Engineer: The target is the TLP18.3, Psb32 and MOLO-1 founding protein of phosphatase, from Actinoplanes.

Target sequence: MTVGDVTPLEQPVDSPFSTRQLLRLDEALRVADRVTGLNFSIYLGPLEDPSRESAEKLHAQTRDPRRAVLIAVSPEQRKLEIITGSDARKRISDRDAKLAGLSMAASFGGGDLAGGLMIGIDQLASHAGRA

Starting nanobody, numbered sequentially: QVQLVESGGGLVQAGDSLRLACAASGITDDLRTVGWFRQAPGKEREYIARIYSKIPLAYYADSVKGRYTISRDNAKNTAYLQMNSLKPEDTANYYCAAGLVATPDTSESTFDYWGQGTQVTVSS

In silico complex, binder last:
């Protein structure tokens, strides 16, 4: 499944985000891209086991995988994978990604999906630095 | 400057399916949302669906909910509208539109760029 082929959730009952959360999340993604020169994206949905390999396949289908940073989340399965492309990995180490993942997982565990995503995006972009 | 080009329209029979595509070109990095509108003869243009470029969410007008699915392929800068179980009342000129602001507001004024439209005709 590619990022562009993700089946979206229907509004309004099925939306995981309020209007305010949606605007904040969209802005966070856009700012991260502009500041870092990377391509941040989110996948929200089921991940087949092994989840790391599944997330790597999703990542490979992005427009420019070398610059791509994919945050793949399956809240129901309690899975989180952060996949960095070859150029992105030069700026965001595996250790940095793991630490961001722990922060997001803590927020997801507290029921705050949008907050967790925004925290993760901000931490990953901070580690990548300005382009 | 963004250019939007629709394709995939045509003549089909009631009950058929059709997939429209909206290809975006130009300076597309600032686009936040892509949507579809349609205009039947003699009627005002109406909103039918929207998807956000960075957020995995799509929204639909009640008139098409359950029958239409909007999706996107970021690698191709292309959004798709899958239309199933088409009815004669779905006959319209279908327009792709793109906006610079992520908003749930479906007013035409929230969309900054528009395609020229593609005709879908559903015969009984």
């Amino acid at each position: 499944m590619t990022v562009g082929d993700v089946t979206p959730l229907e509004q309004p009952v099925d939306s995981p985000f309020s209007t305010r959360q949606l605007l904040r999340l969209d802005e966070a993604l856009r700012v991260a891209d502009r500041v870092t020169g990377l391509n941040f994206s989110i996948y929200l949905g089921p991940l087949e086991d092994p989840s790391r390999e599944s997330a790597e396949k999703l990542h490979a289908q992005t427009r420019d995988p070398r610059r791509a940073v994919l945050i793949a989340v399956s809240p129901e399965q309690r899975k989180l994978e952060i996949i960095t492309g070859s150029d992105a990995r030069k700026r965001i180490s595996d250790r940095d990604a793991k630490l961001a993942g722990l922060s997001m997982a803590a927020s997801f565990g507290g029921g705050d999906l949008a907050g967790g995503l925004m925290i993760g995006i901000d931490q990953l972009a901070s580690h990548a630095g300005r382009a | 400057q963004v250019q939007l080009v629709e394709s995939g329209g045509g003549l089909v029979q009631a009950g058929d399916s059709l997939r429209l595509a909206c290809a975006a070109s130009g300076i597309t990095d600032d686009l936040r949302t892509v949507g579809w509108f349609r205009q039947a003869p003699g009627k005002e243009r109406e909103y039918i669906a929207r998807i956000y470029s960075k957020i995995p969410l799509a929204y639909y007008a009640d008139s098409v909910k359950g029958r239409y699915t909007i999706s996107r392929d970021n690698a191709k800068n292309t959004a798709y509208l899958q239309m199933n179980s088409l009815k004669p009342e779905d006959t319209a000129n279908y327009y792709c539109a793109a906006g610079l602001v992520a908003t749930p507001d479906t007013s035409e004024s929230t969309f900054d760029y528009w395609g020229q439209g593609t005709q879908v005709t559903v015969s009984s």

Analyst: All structures and outcomes here are computed rather than measured, and real binding may differ.

Engineer: What does D30N+A102D do to the binder?

Analyst: Computed binding drops sharply. Asp30 in CDR1 had a salt bridge to target Arg34, and Ala102 in CDR3 lay against target Asp26. The variant has no reliable pose, but losing a charge pair while bringing two acids together is a plausible cause.

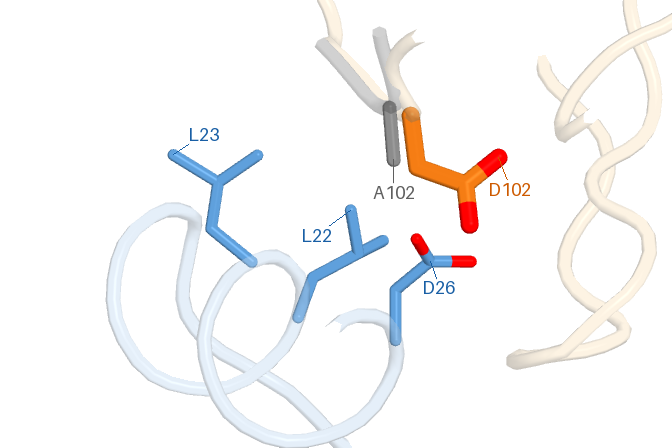
A102D overlaid on the earlier pose near target Leu22, Leu23 and Asp26, with the old side chain gray, the new orange and target residues blue. The close-ups each come from a single predicted structure, whose polar contacts are dashed; some don't hold up in repeat predictions, and the text doesn't count them.

Engineer: And I51V+L57K, in CDR2?

Analyst: The calculation disfavors it. Ile51 touched target Pro8, while Leu57 rested on target Leu9, Pro16 and Phe17. Lysine probably suits that oily patch poorly, though the placement is uncertain and either edit could be responsible.

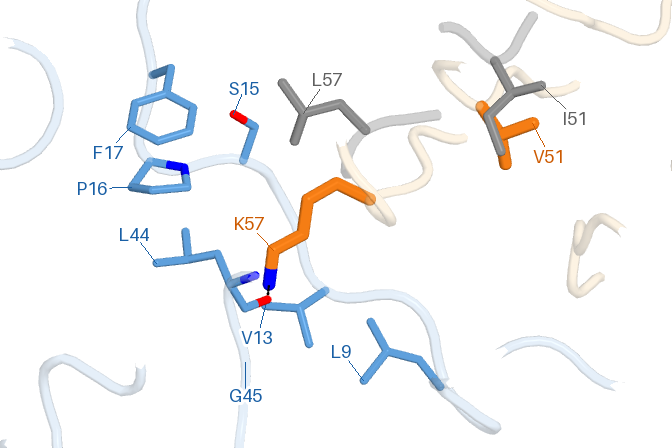
L57K and I51V, with target residues including Leu9, Pro16 and Phe17.

Engineer: What about I51L+A102D?

Analyst: It is predicted to be damaging, so the starting sequence remains the working design. Leucine reshapes the side chain beside target Pro8, and aspartate may again be repelled by target Asp26. No dependable pose confirms either effect.

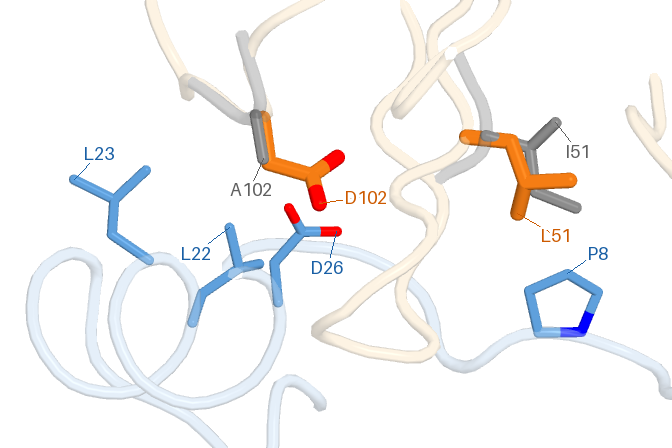
A102D and I51L overlaid on the earlier pose, near target Pro8, Leu22, Leu23 and Asp26.

Engineer: How does P56G fare?

Analyst: It is favored and becomes the working design. Pro56 in CDR2 only grazed the target. The pose shifts, and Gly56 makes backbone hydrogen bonds with target strand residues Ile42 and Leu44, while binder Lys54 adds another to Ile42. Proline lacks an amide hydrogen and restricts the backbone, so removing it probably permits this pairing.

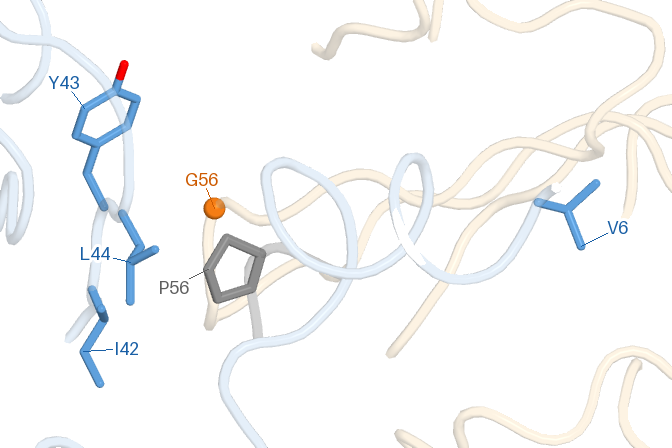
P56G beside target Val6, Ile42, Tyr43 and Leu44.

Engineer: What happens with Y52F+L57V+P104I?

Analyst: Computed binding is about level, and the edits are not kept. Phe52 retains tyrosine's contact with target Leu22. Val57 keeps target Phe17 but trades Pro16 and Leu44 for Ser15. In CDR3, Ile104 only brushes target Thr19 and Leu22, where proline sat snugly.

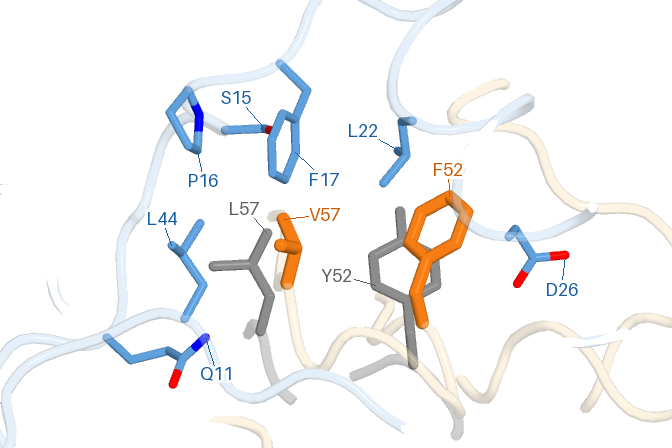
L57V and Y52F, with target residues including Ser15, Phe17 and Leu22.

Engineer: And S53T+P104I+D105S?

Analyst: This is expected to enhance affinity, and all three edits carry forward. Unlike serine, Thr53 in CDR2 hydrogen-bonds to target Arg30. Ile104 now extends beyond target Thr19 and Leu22 to Gln11, Pro12 and Ser18. Its backbone bonds to Thr19, which also gains a bond from binder Thr103. Ser105 makes faint contact where aspartate had nothing steady. Ile104 sat differently in the previous step, so the credit stays with the combination.

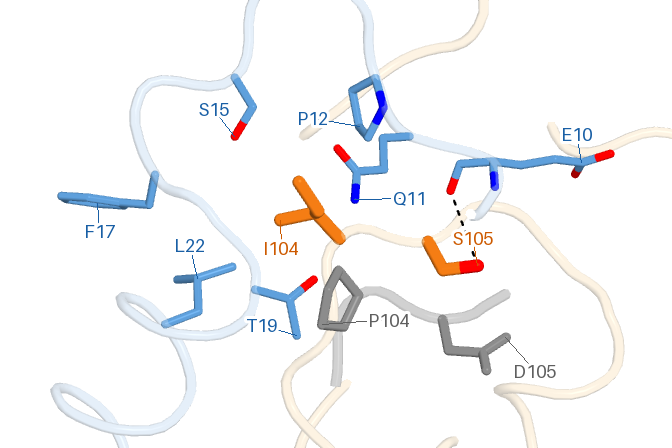
P104I and D105S, with target residues including Gln11, Pro12 and Thr19.

Engineer: What comes of L31Q+I55Y+A102W?

Analyst: It is predicted to be severely damaging, with no trustworthy pose. Leu31 in CDR1 hardly met target Arg30, but Ile55 in CDR2 nestled among target Leu25, Leu29 and Ile42. Large rings there and in place of Ala102, beside target Asp26, may crowd the interface.

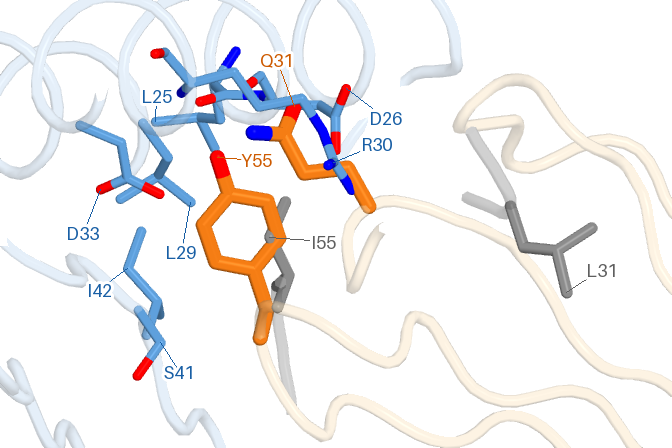
I55Y and L31Q overlaid on the earlier pose, with target residues including Leu25, Leu29, Arg30 and Ile42.

Engineer: How about T53N+S107K?

Analyst: It is predicted to be tolerated, without displacing the working design. Asn53 gives up the hydrogen bond to target Arg30. Lys107 in CDR3 reaches target Glu10, where serine had no lasting contact, and binder Ile55 picks up target Leu22 and Asp26. Gains and losses may cancel.

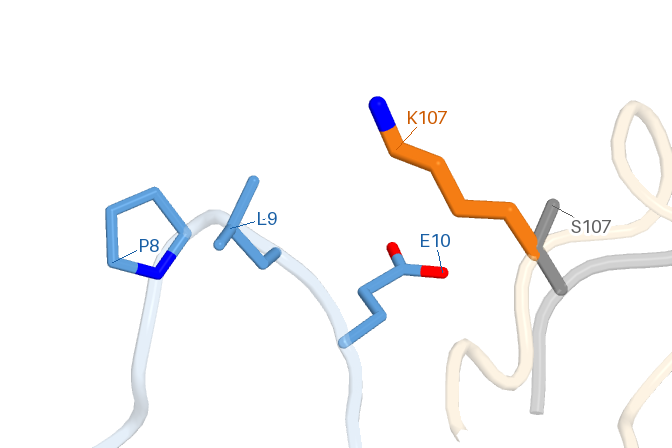
S107K near target Pro8, Leu9 and Glu10.

Engineer: What does L31I+L57V give?

Analyst: Computed binding falls steeply. The pose moves, Ile31 loses the faint touch on target Arg30, and Val57 holds target Leu44 but leaves Pro16 and Phe17. Valine may be too short to span that patch, yet it appeared in a neutral combination earlier, so it cannot simply take the blame.

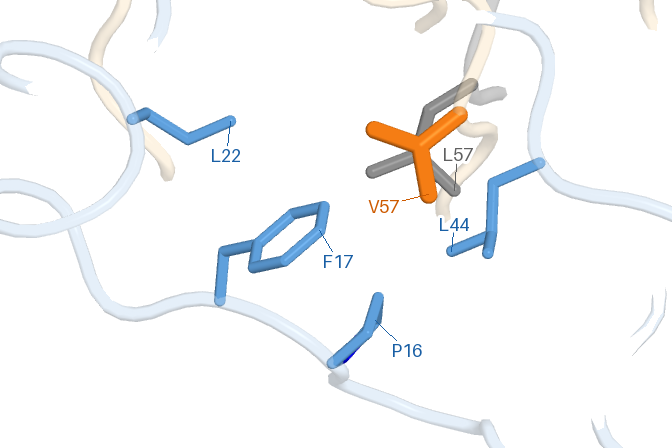
L57V with target Pro16, Phe17, Leu22 and Leu44.

Engineer: And G56F+A102S+I104F?

Analyst: The calculation is indifferent, so the working design stands. Phe56 keeps glycine's backbone bonds and adds packing on target Ser41, Tyr43, Thr62 and Leu70. Ser102 hydrogen-bonds to target Asp26. Phe104 covers more surface, but the bonds from binder residues 103 and 104 to target Thr19 disappear, perhaps offsetting the gains.

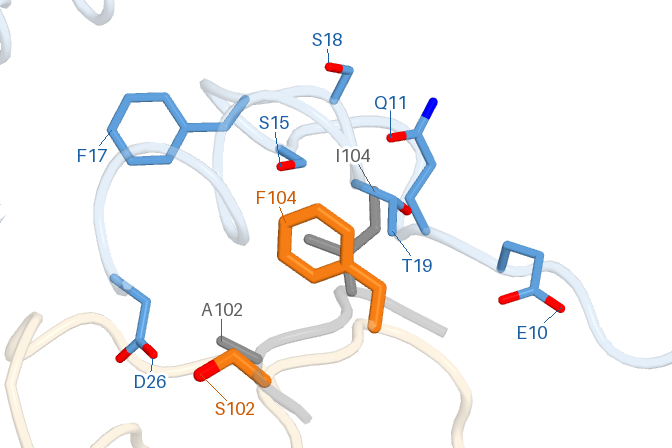
I104F and A102S, with target residues including Phe17, Thr19 and Asp26.

Engineer: What is the effect of K54Y?

Analyst: It is expected to reduce affinity greatly. Lys54 lay along target Leu29 and Arg30, formed a salt bridge with Asp33, and hydrogen-bonded to Asn39 and the Phe40 backbone. Tyrosine retains only the backbone bond to target Ile42, and neighboring binder residues lose contacts too. This site appears to need a flexible chain with a positive tip.

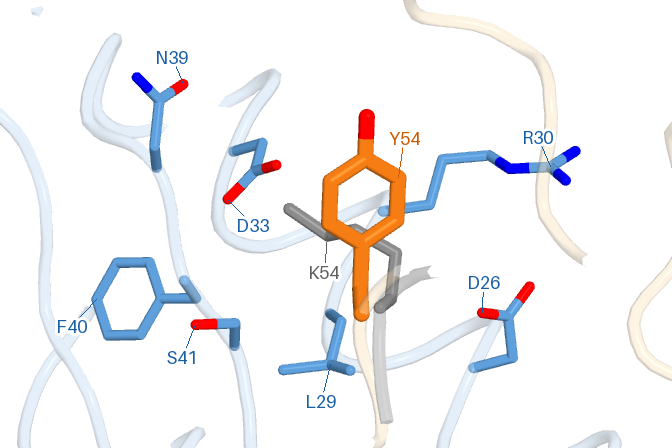
K54Y, with target residues including Leu29, Asp33, Asn39 and Phe40.

Engineer: And R32D, in CDR1?

Analyst: The calculation strongly disfavors it and finds no convincing pose. Arg32 formed a salt bridge with target Asp26, despite lying against the like-charged target Arg30. Reversing the charge probably turns that attraction into repulsion, and Arg30 seems unable to compensate.

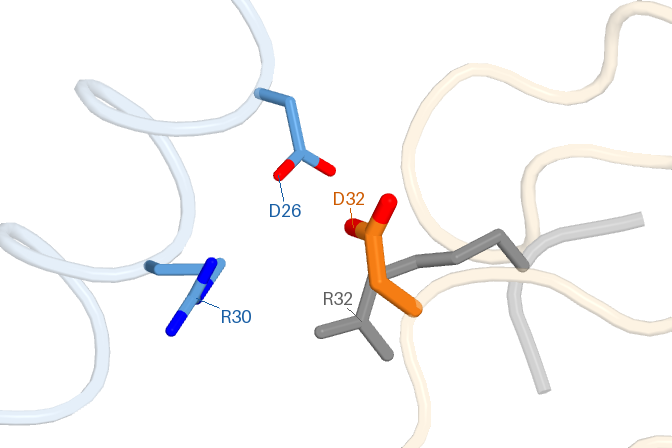
R32D beside target Asp26 and Arg30.

Engineer: How does A102M do?

Analyst: Computed binding goes down. Methionine adds target Leu25 to alanine's Asp26 contact and gains a backbone bond to Asp26. However, the pose shifts and binder Gly56 loses its bonds to target Ile42 and Leu44. The extra bulk seems to cost CDR2 its strand pairing.

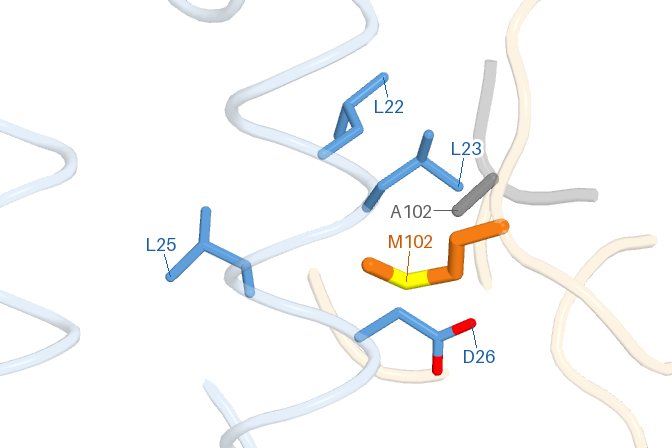
A102M among target Leu22, Leu23, Leu25 and Asp26.

Engineer: What about G56I?

Analyst: It is predicted to be advantageous and joins the working design. Isoleucine preserves the backbone bonds to target Ile42 and Leu44 and adds side-chain packing on Tyr43. Beta-branched residues also suit extended strands, which may help. Target Leu22 now meets binder Ile55 and Ala102 instead of Ile104.

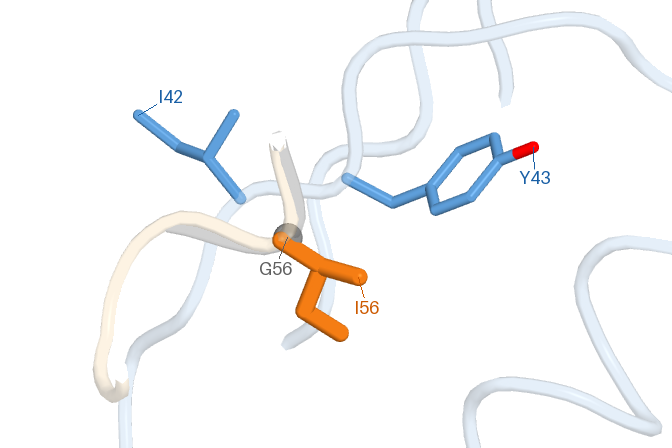
G56I next to target Ile42 and Tyr43.

Engineer: What follows from I56D+L57Q+A102V?

Analyst: It is expected to reduce affinity. Asp56 and Gln57 keep their predecessors' partners, and Val102 adds target Leu23, although binder Ile104 leaves target Ser18. The contacts offer little explanation. Placing polar groups against target Tyr43, Pro16 and Phe17 may carry a cost in shedding water.

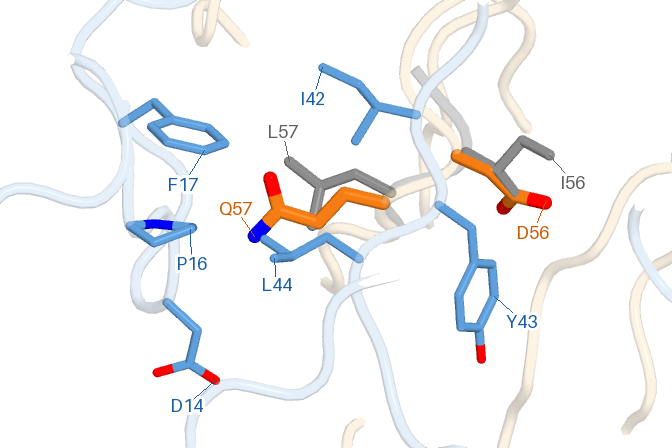
L57Q and I56D, with target residues including Pro16, Phe17, Tyr43 and Leu44.

Engineer: And A102W by itself?

Analyst: It is disfavored. Tryptophan extends alanine's contacts with target Leu22 and Asp26 to Thr19 and Leu23, but the binder is repositioned. Its Tyr52, Ile55 and Leu57 lose target Leu22, Leu29 and Pro16, respectively, despite some new packing. As with methionine, bulk here appears to unsettle CDR2.

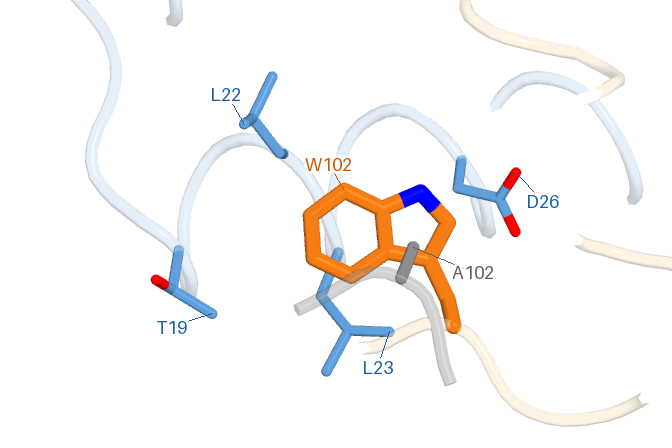
A102W against target Thr19, Leu22, Leu23 and Asp26.

Engineer: What does I56T+Y59I do?

Analyst: Computed binding goes up, and both edits are kept. Thr56, also beta-branched, maintains the strand bonds and the packing on target Tyr43. In CDR2, Tyr59 touched target Pro12, Ser15 and Pro16 and hydrogen-bonded to Ser15, whereas Ile59 rests on Val13. Binder Ile104 gains target Val13 and Ser15, while a salt bridge from binder Asp29 to target Arg63 is lost. A better fit around Val13 may explain the gain, but neither edit is isolated.

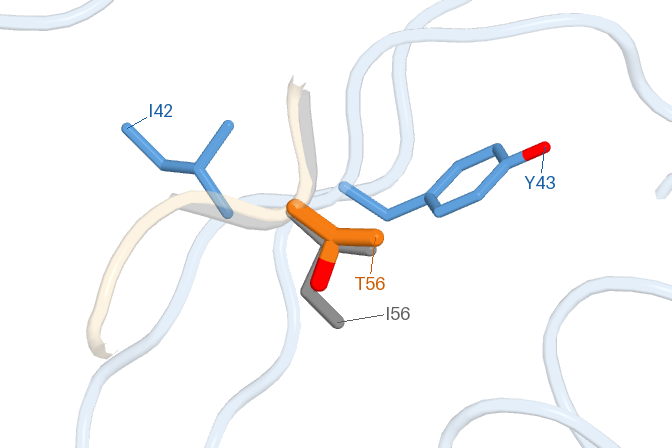
I56T beside target Ile42 and Tyr43.

Engineer: Which design comes out best overall?

Analyst: That last one, which carries S53T+P56T+Y59I+P104I+D105S relative to the start. Its predicted binding is far better, and its interface is modelled with confidence.

Final sequence: QVQLVESGGGLVQAGDSLRLACAASGITDDLRTVGWFRQAPGKEREYIARIYTKITLAIYADSVKGRYTISRDNAKNTAYLQMNSLKPEDTANYYCAAGLVATISTSESTFDYWGQGTQVTVSS

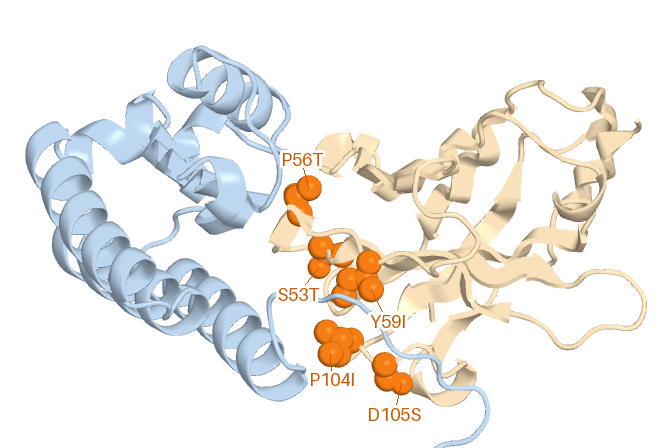
The final complex, with the target pale blue, the binder pale orange and side chains that differ from the start as orange spheres.

Engineer: So what does this target want from a binder?

Analyst: The predictions favor a CDR2 backbone that pairs with target Ile42 and Leu44. Binder position 56 does well with a beta-branched residue, isoleucine or threonine, against target Tyr43. The clearest side-chain needs are two positive charges: binder Lys54 for target Asp33, Asn39 and Phe40, and binder Arg32 for target Asp26.

Around these, the favored design covers the target's hydrophobic residues, with Tyr52 on Leu22, Ile55 on Leu25, Leu29 and Ile42, Leu57 on Pro16 and Phe17, and Ile59 and Ile104 on Val13. Binder Thr53 hydrogen-bonds to target Arg30, while Thr103 and the Ile104 backbone engage target Thr19. Support for these choices comes from contacts and combined edits, so it is less direct.

The predictions argue against proline at binder position 56, replacing either key positive residue, and bulk at 102, where a small residue fits best. More tentatively, they discourage an acid at 102 and polar residues at 57. Extra contacts tend not to pay when they disturb the fit of CDR2.